# A nanobody against a Dietzia TetR family regulator

The target is a TetR family transcriptional regulator from Dietzia, or possibly one domain of it. The site is mostly helical and mixes hydrophobic, acidic and basic side chains. The binder is a 120-residue nanobody. All structures and binding outcomes here are computed, not measured.

Target sequence: MAILGLLVDDLLSEPLTTAGRLDRLFADVAATAAAAPVYFASLTGELERELAVPAVSAARTEQLTSTLVRLLTPGVAAGEVREDLPLRFLAQMVGSTYISVIRYWRESPDYDITLNSARASHFLTGALAPGTG

Starting binder sequence: DVQLVESGGGLVQPGGSLRLSCAASGDFSSLNVLGWYRQAPGKQRELVATIILYTRTKYADSVKGRFTISRDNAKNTVYLQMNSLRPEDTAVYYCNAQANLFFRKLGDYWGQGTLVTVSS

Structure prediction before any mutation:
């Protein structure tokens, strides 16, 4: 995993909570979309194409999931991430939400990427929290 | 093929400032990790500052608050503004740029370096 792995490595190097790391991950989406929309649409389009190609999709999905497991792992030890569901499942939900926000931004001129990136982080933080049922 | 050319190095007194520039040839928009590294004599090359994607910056603790990395997409250039320079900042400074997709690296490019000497 290249660019997302570098982002996750950077987030893990800082003294952040799980919520803080998610906020930063999704803020990067909004900021990059604003700063370089044509480039970011191309980069993220390539992401989705590689996830859809049958010959490589299983390997690419595993790379994405493993990277996001790394993102969440410190939060498990810190009591920030629920333990009643498998960590890999939670990572897959983070990944699906990340891709979904980007896809709607690419496909919809009225999509407020700043607002919906913040909403996505807040949604995931709530969904990941322990003891919320 | 991307080539990086650094400039702006030189001799400066302690407390002074310098601005390093790194001009990139080729497709600058695809260079989504940009950085400055430095290597002092007898030491390993160390990260000084990096921009990941367009907006996330990170700095070595030794330069935080004194150095600022930036990118100018119109000029295909990466800058390092170095303020409050100290003798320990003396090193050859290297520009690095990477072109990364989500699942693979397309390129990793280095300049030839520019010398910064901080001395009385």
């Amino acid at each position: 995993m290249a660019i997302l792995g570098l982002l996750v490595d950077d987030l893990l190097s800082e003294p952040l909570t799980t919520a803080g790391r998610l906020d930063r991950l999704f803020a990067d989406v909004a900021a990059t979309a604003a700063a370089a929309p044509v480039y970011f649409a191309s980069l993220t389009g390539e992401l989705e194409r590689e996830l859809a190609v049958p010959a490589v999709s299983a390997a690419r999905t595993e790379q994405l999931t493993s990277t996001l497991v790394r993102l969440l792992t410190p939060g498990v030890a810190a009591g920030e991430v629920r333990e009643d569901l498998p960590l890999r499942f939670l990572a897959q939900m983070v990944g699906s939400t990340y891709i979904s926000v980007i896809r709607y931004w690419r496909e919809s001129p009225d999509y407020d990427i700043t607002l919906n990136s913040a909403r996505a982080s807040h949604f995931l933080t709530g969904a990941l929290a322990p003891g919320t049922g | 093929d991307v080539q990086l050319v650094e400039s702006g190095g030189g001799l400066v007194q302690p407390g002074g400032s310098l601005r390093l520039s790194c001009a990139a040839s080729g497709d600058f928009s695809s260079l989504n990790v940009l950085g400055w590294y430095r290597q002092a004599p007898g030491k390993q090359r160390e990260l000084v500052a990096t921009i990941i994607l367009y907006t996330r910056t990170k700095y070595a603790d030794s330069v935080k608050g004194r150095f600022t990395i930036s990118r100018d997409n119109a000029k295909n250039t990466v800058y390092l503004q170095m303020n409050s320079l100290r003798p320990e900042d003396t090193a050859v400074y290297y520009c690095n740029a990477q072109a990364n997709l989500f699942f693979r690296k397309l390129g990793d490019y280095w300049g030839q370096g520019t010398l910064v000497t901080v001395s009385s």

Numbering runs sequentially along each chain, not by an antibody scheme. All mutations are in the binder, and names such as Asp10 refer to the target unless marked as the binder's. Each mutant is made from and compared with the current lead, the best design so far, which is initially the starting binder.

## The CDR3 backbone and the CDR2 face

The first mutation is leucine 101 to valine in CDR3, where the leucine makes a backbone hydrogen bond with Ile3. Following this change, predicted binding is reduced. Valine touches Leu43 and Glu46, but the bond to Ile3 is gone. Branching so close to the main chain may disturb the backbone pairing.

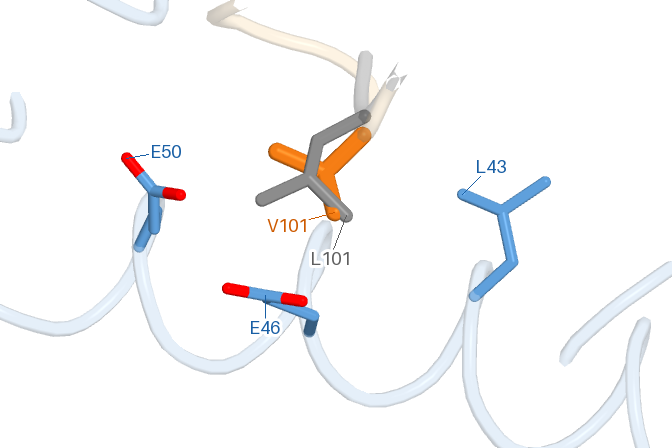
Leucine 101 to valine near Leu43, Glu46 and Glu50, with the old side chain gray, the new one orange and target residues blue. In every panel, a dashed line is a polar contact in that particular model; some don't hold up in repeat predictions, and the text doesn't count them.

In CDR2, threonine 55 rests against Ala31. For threonine 55 to serine, the computed call is no real difference. Serine trades that contact for a hydrogen bond to Asp28, apparently an even exchange, and the lead keeps threonine.

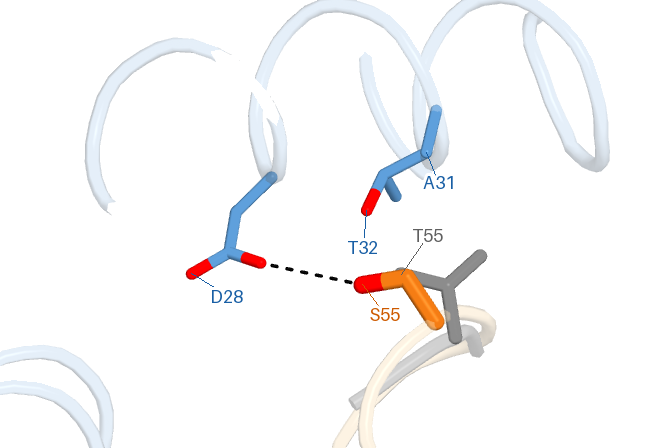
Threonine 55 to serine, with Asp28, Ala31 and Thr32.

One mutant combines isoleucine 52 to lysine, tyrosine 54 to phenylalanine and threonine 55 to valine. The isoleucine touches Leu7 and Asp10, the tyrosine Ala35, Ala36 and Tyr39, and the threonine Ala31. In the model, the trio appears to leave the binder better at binding, and this becomes the current lead.

Lysine lies along Leu6 and Leu7 and forms a salt bridge with Asp10, which binder Arg56 gives up. Phenylalanine keeps Ala36 and Tyr39, and valine keeps Ala31. Lysine's greasy stem and charged tip suit its neighbours, while the other mutations remove hydroxyls beside alanines. The gain cannot be assigned to any one of them.

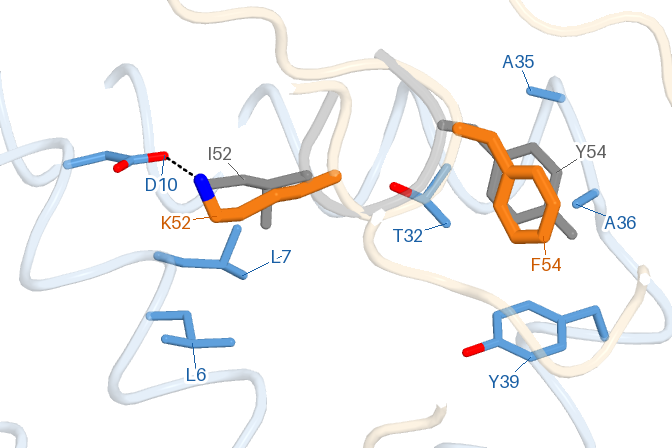
Tyrosine 54 to phenylalanine and isoleucine 52 to lysine, with Leu6, Leu7, Asp10, Ala36 and Tyr39.

Arginine 56 now touches Leu7, Asp10 and Leu11 and forms a salt bridge with Asp28. Predicted affinity after arginine 56 to leucine stands above that of the current lead, so leucine is carried forward. It touches only Asp28, but binder Val55 gains Ala35 and binder Leu101 gains Glu46. A shorter, nonpolar side chain may let the loops settle better, outweighing the lost salt bridges here and at binder Lys58.

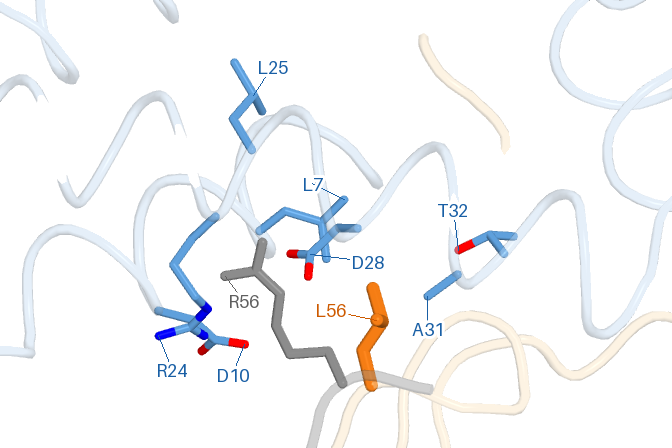
Arginine 56 to leucine, with Leu7, Asp10, Arg24 and Asp28.

Lysine 52 lies on Leu6 and Leu7 and pairs with Asp10. Compared with the current lead, lysine 52 to arginine produces much looser predicted binding. Arginine makes the same contacts, and binder Leu101 merely loses Glu46, so the contacts do not explain a drop this large. The broader guanidinium group may fit poorly.

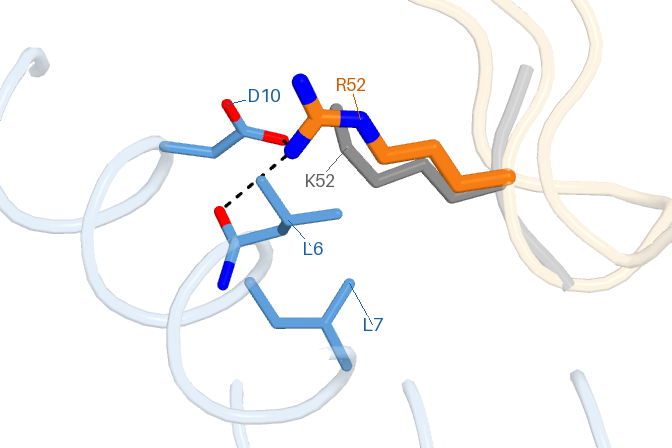
Lysine 52 to arginine, with Leu6, Leu7 and Asp10.

## The Leu47 patch and the acidic surfaces

Phenylalanine 103 in CDR3 sits among Met1, Leu47, Glu50, Leu51, Arg60 and Gln63. Following phenylalanine 103 to leucine, modelled binding is reduced. Leucine reaches Leu64 but loses Met1, Glu50 and Leu51, and the backbone bonding of binder Phe102 shifts from Ala2 to Ile3 and Leu4. The smaller side chain probably covers this patch less well than a flat ring.

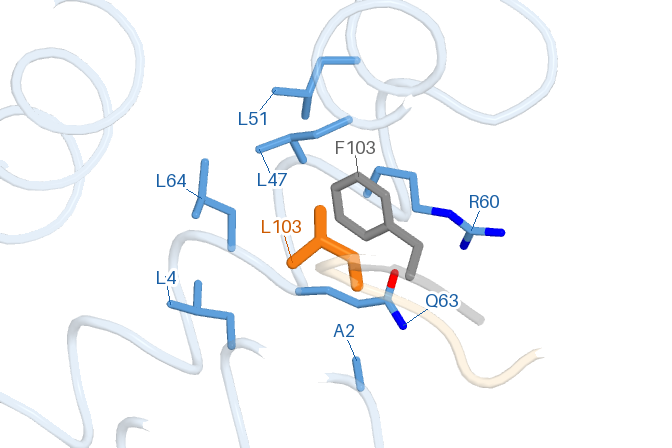
Phenylalanine 103 to leucine, with Leu47, Leu51, Arg60, Gln63 and Leu64.

Back in CDR2, leucine 56 leans on Asp28. Leucine 56 to glutamine draws a computed call of worse. Glutamine keeps Asp28 and adds a hydrogen bond to Thr32, but the Ala35 and Glu46 contacts that arrived with leucine disappear. As with arginine, a polar contact here seems worth less than the surrounding fit.

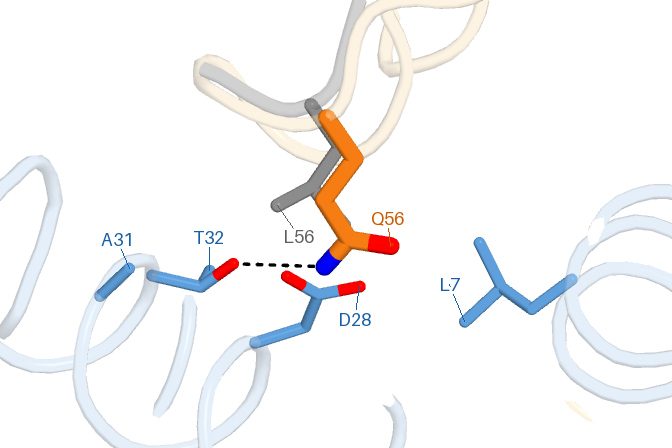
Leucine 56 to glutamine, with Asp28, Ala31 and Thr32.

Lysine 52 to aspartate replaces the side chain that spans Leu6, Leu7 and Asp10. In the model, this appears to leave the binder far worse at binding, and no reliable bound arrangement emerges. Aspartate would bring a negative charge toward Asp10 and offer the leucines little to pack against, which plausibly accounts for the loss.

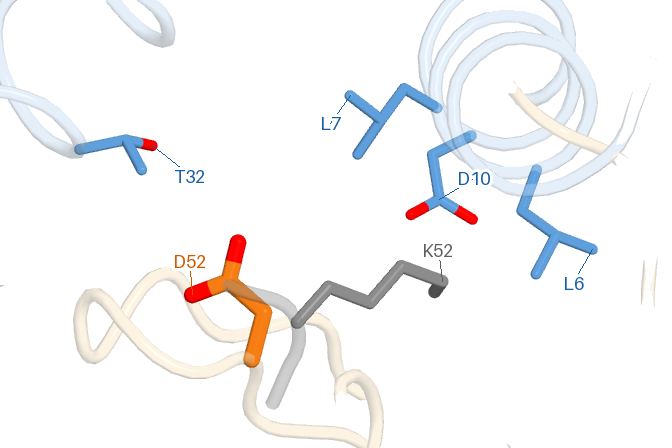
Lysine 52 to aspartate, laid onto the earlier design's pose, with Leu6, Leu7 and Asp10.

Valine 33 to leucine, leucine 53 to isoleucine and leucine 101 to glutamate come together. Valine 33, in CDR1, grazes Ile3 and Leu6, while leucine 53 touches Ile3 and Thr32. Leucine 101 bonds to the Ile3 backbone and rests on Leu43 and Glu46. Predicted affinity stands far below that of the current lead.

The new leucine only brushes Leu6, and the isoleucine and glutamate keep their predecessors' partners. Glutamate, however, puts a like charge beside Glu46. Repulsion is a likely contributor, though this mutant does not isolate it.

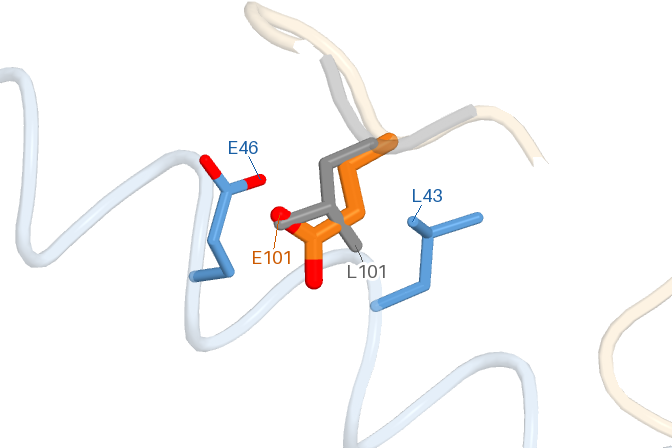
Leucine 101 to glutamate, with Leu43 and Glu46.

Valine 55 lies against Ala31 and Ala35. Valine 55 to tryptophan produces much looser computed binding than the current lead. The ring keeps Ala31 but leaves Ala35 for Arg24 and Asp28, and binder Asn32 stops packing against Tyr39. Since serine, threonine and valine are all accommodated, this position probably has room only for a small residue.

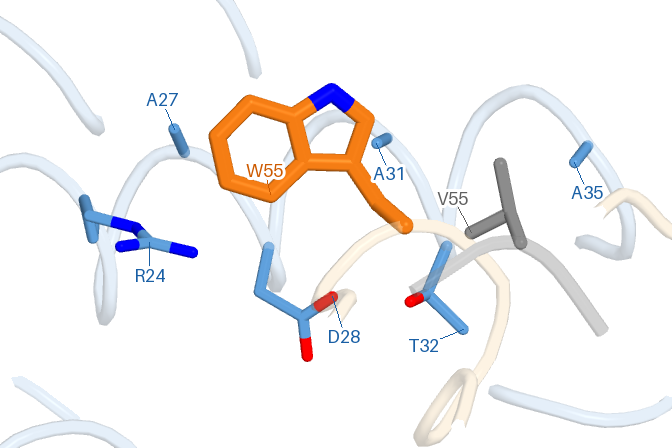
Valine 55 to tryptophan, with Arg24, Asp28, Ala31 and Ala35.

Phenylalanine 103 to asparagine replaces the ring covering Met1, Leu47, Leu51 and their polar neighbours. Following this mutation, predicted binding is greatly reduced, and the binder cannot be placed with confidence. A small amide presumably cannot supply the hydrophobic surface that even leucine partly preserves.

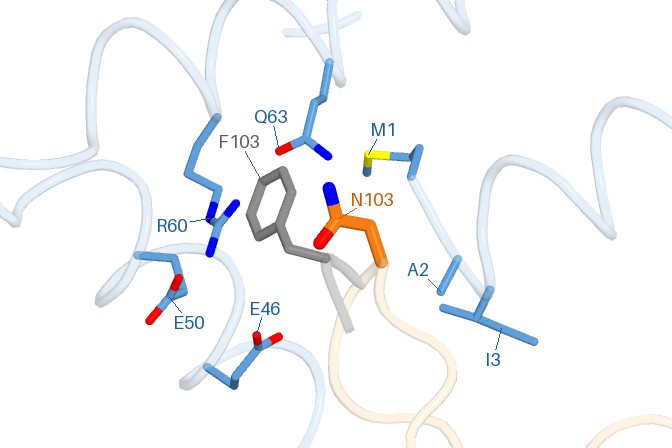
Phenylalanine 103 to asparagine, laid onto the earlier design's pose, with Met1, Glu50, Arg60 and Gln63.

## CDR1 and the CDR3 aromatics

Another mutant carries serine 29 to lysine, lysine 58 to arginine and phenylalanine 102 to tyrosine. Serine 29 grazes Tyr39, and lysine 58 touches Asp10 and hydrogen-bonds to Ser13. Phenylalanine 102 occupies a pocket of Met1, Ile3, Leu4, Leu43, Thr44, Leu47 and Tyr98. The computed call is about the same, and the lead is unchanged.

The new lysine remains peripheral, and arginine adds a salt bridge with Asp10. Tyrosine fills the same pocket and hydrogen-bonds to Tyr98, though a backbone bond to Glu46 is lost. Each mutation may be tolerated, or their effects may cancel.

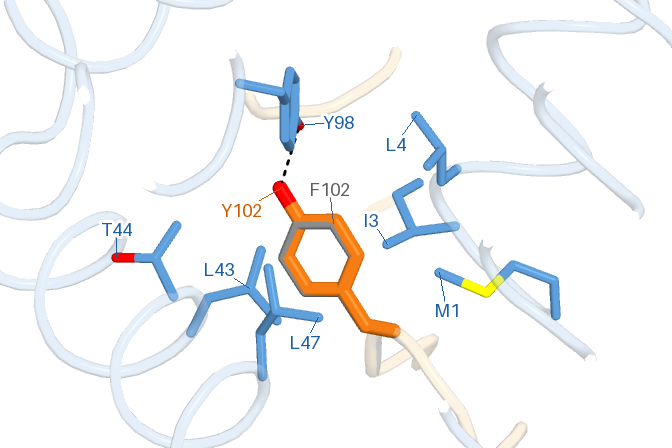
Phenylalanine 102 to tyrosine, with Ile3, Leu4, Leu43, Leu47 and Tyr98.

Asparagine 32 to tyrosine, valine 55 to tryptophan and phenylalanine 102 to methionine alter all three loops. The asparagine packs against and hydrogen-bonds to Tyr39, the valine touches Ala31 and Ala35, and the phenylalanine fills its pocket. In the model, the combination appears to leave the binder far worse at binding, with no dependable pose. Tryptophan 55 is very damaging alone, so little can be inferred about the other two.

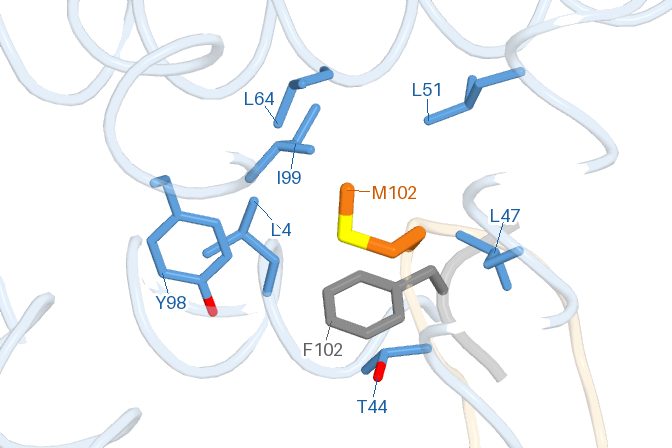
Phenylalanine 102 to methionine, with Leu4, Thr44, Leu47 and Tyr98.

Serine 29 to leucine and lysine 58 to arginine accompany phenylalanine 103 to aspartate. The old residues sit by Tyr39, against Asp10 and Ser13, and on the Leu47 patch, respectively. Predicted affinity stands far below that of the current lead.

Leucine hardly meets Tyr39, and arginine again pairs with Asp10. Aspartate forms a salt bridge with Arg60, but it lies close to the like-charged Glu50 and abandons Met1, Leu47 and Leu51. The other results at 103 make it the likeliest cause, though it is not tested alone.

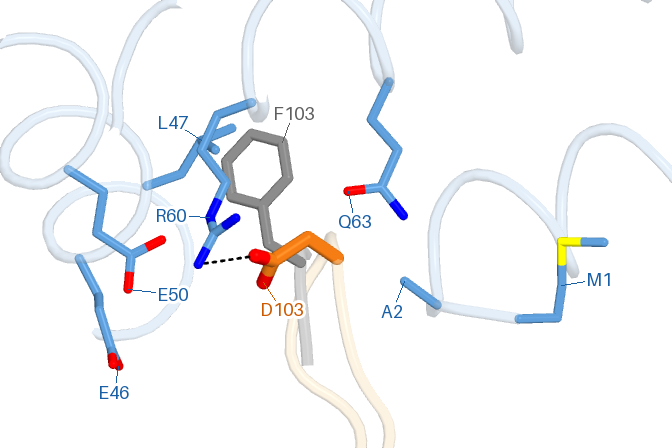
Phenylalanine 103 to aspartate, with Met1, Leu47, Glu50 and Arg60.

Valine 33 makes only glancing contact with Ile3 and Leu6. Compared with the current lead, valine 33 to phenylalanine produces looser modelled binding. The ring packs against both residues, but binder Lys52 loses Leu6 and Leu7. The added bulk seems to displace a more useful neighbour.

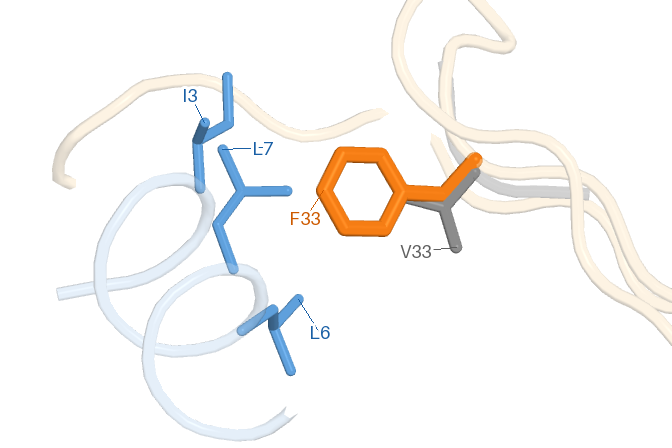
Valine 33 to phenylalanine, with Ile3, Leu6 and Leu7.

Serine 29 to threonine and asparagine 32 to threonine join phenylalanine 103 to proline. The serine skims Tyr39, the asparagine bonds to it, and the phenylalanine covers the Leu47 patch. Following these mutations, predicted binding is sharply reduced, and the complex has no trustworthy geometry. Proline removes the ring and constrains the CDR3 backbone, but the CDR1 mutations may share the blame.

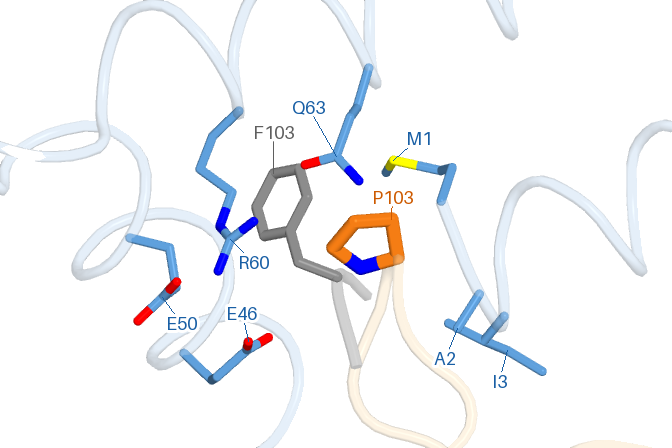
Phenylalanine 103 to proline, laid onto the earlier design's pose, with Met1, Glu50, Arg60 and Gln63.

Asparagine 32 to histidine changes just the residue that packs against and hydrogen-bonds to Tyr39. The computed call is far worse. Histidine touches Leu43 instead and makes neither contact with Tyr39. This suggests that the compact amide and its hydrogen bond are important in seating CDR1.

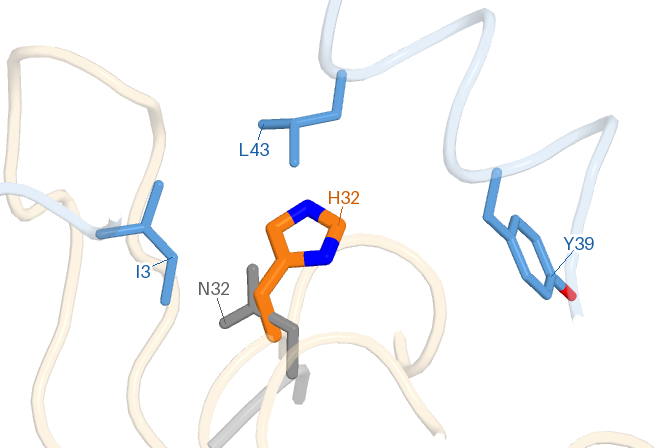
Asparagine 32 to histidine, with Ile3, Tyr39 and Leu43.

Asparagine 32 to serine is combined with leucine 101 to tyrosine and phenylalanine 102 to tyrosine. The old residues engage Tyr39, the surface by Leu43 and Glu46, and the Tyr98 pocket, respectively. In the model, this appears to leave the binder much worse at binding.

Both tyrosines retain the packing of the residues they replace, whereas serine touches Ile3 and loses Tyr39. Tyrosine 102 also features in a neutral mutant, so suspicion falls on position 32, without clearing tyrosine 101.

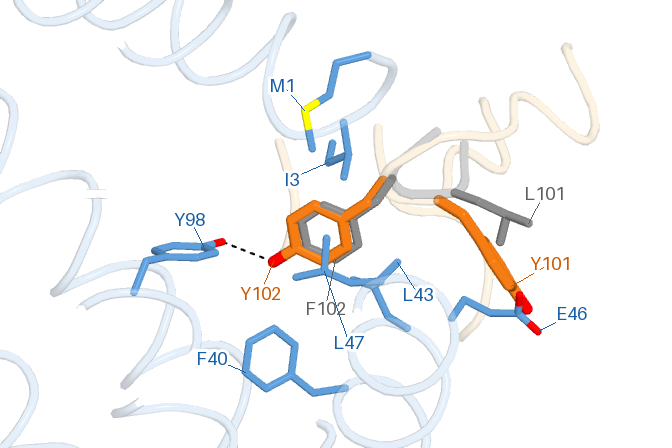
Phenylalanine 102 and leucine 101 to tyrosine, with Ile3, Leu43, Glu46, Leu47 and Tyr98.

## The interface as a whole

The best design carries isoleucine 52 to lysine, tyrosine 54 to phenylalanine, threonine 55 to valine and arginine 56 to leucine. It is predicted to bind far better than the starting binder, and its interface is modelled with confidence.

Final binder sequence: DVQLVESGGGLVQPGGSLRLSCAASGDFSSLNVLGWYRQAPGKQRELVATIKLFVLTKYADSVKGRFTISRDNAKNTVYLQMNSLRPEDTAVYYCNAQANLFFRKLGDYWGQGTLVTVSS

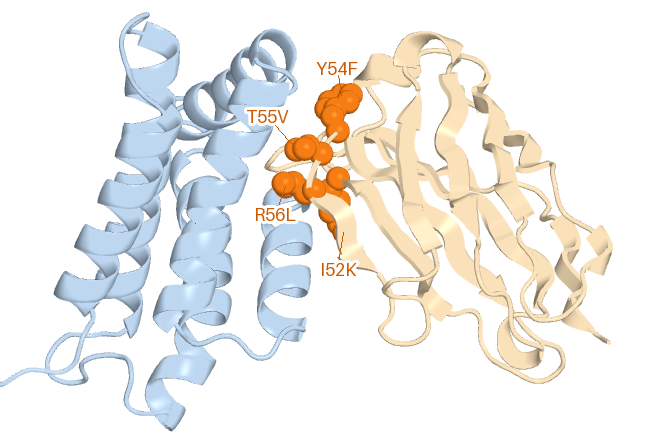
The final complex, with the target pale blue, the binder pale orange and side chains that differ from the start as orange spheres.

In CDR3, the predictions favor binder Leu101 paired with the Ile3 backbone, an aromatic ring at 102 in the Tyr98 pocket, and binder Phe103 across the Leu47 patch. In CDR2, they favor lysine specifically at 52, reaching over Leu6 and Leu7 to Asp10. A largely nonpolar stretch follows, with binder Phe54 by Ala36 and Tyr39, a small residue at 55 by Ala31, and leucine at 56. In CDR1, they favor keeping binder Asn32 bonded to Tyr39, while positions 29 and 58 may allow more freedom.

The predictions argue against bulky rings at binder positions 33 and 55, smaller or polar residues at 103, and acidic side chains facing Asp10, Glu46 or Glu50. An extra hydrogen bond or salt bridge is not in itself a predicted gain on this target, particularly when it costs hydrophobic packing nearby.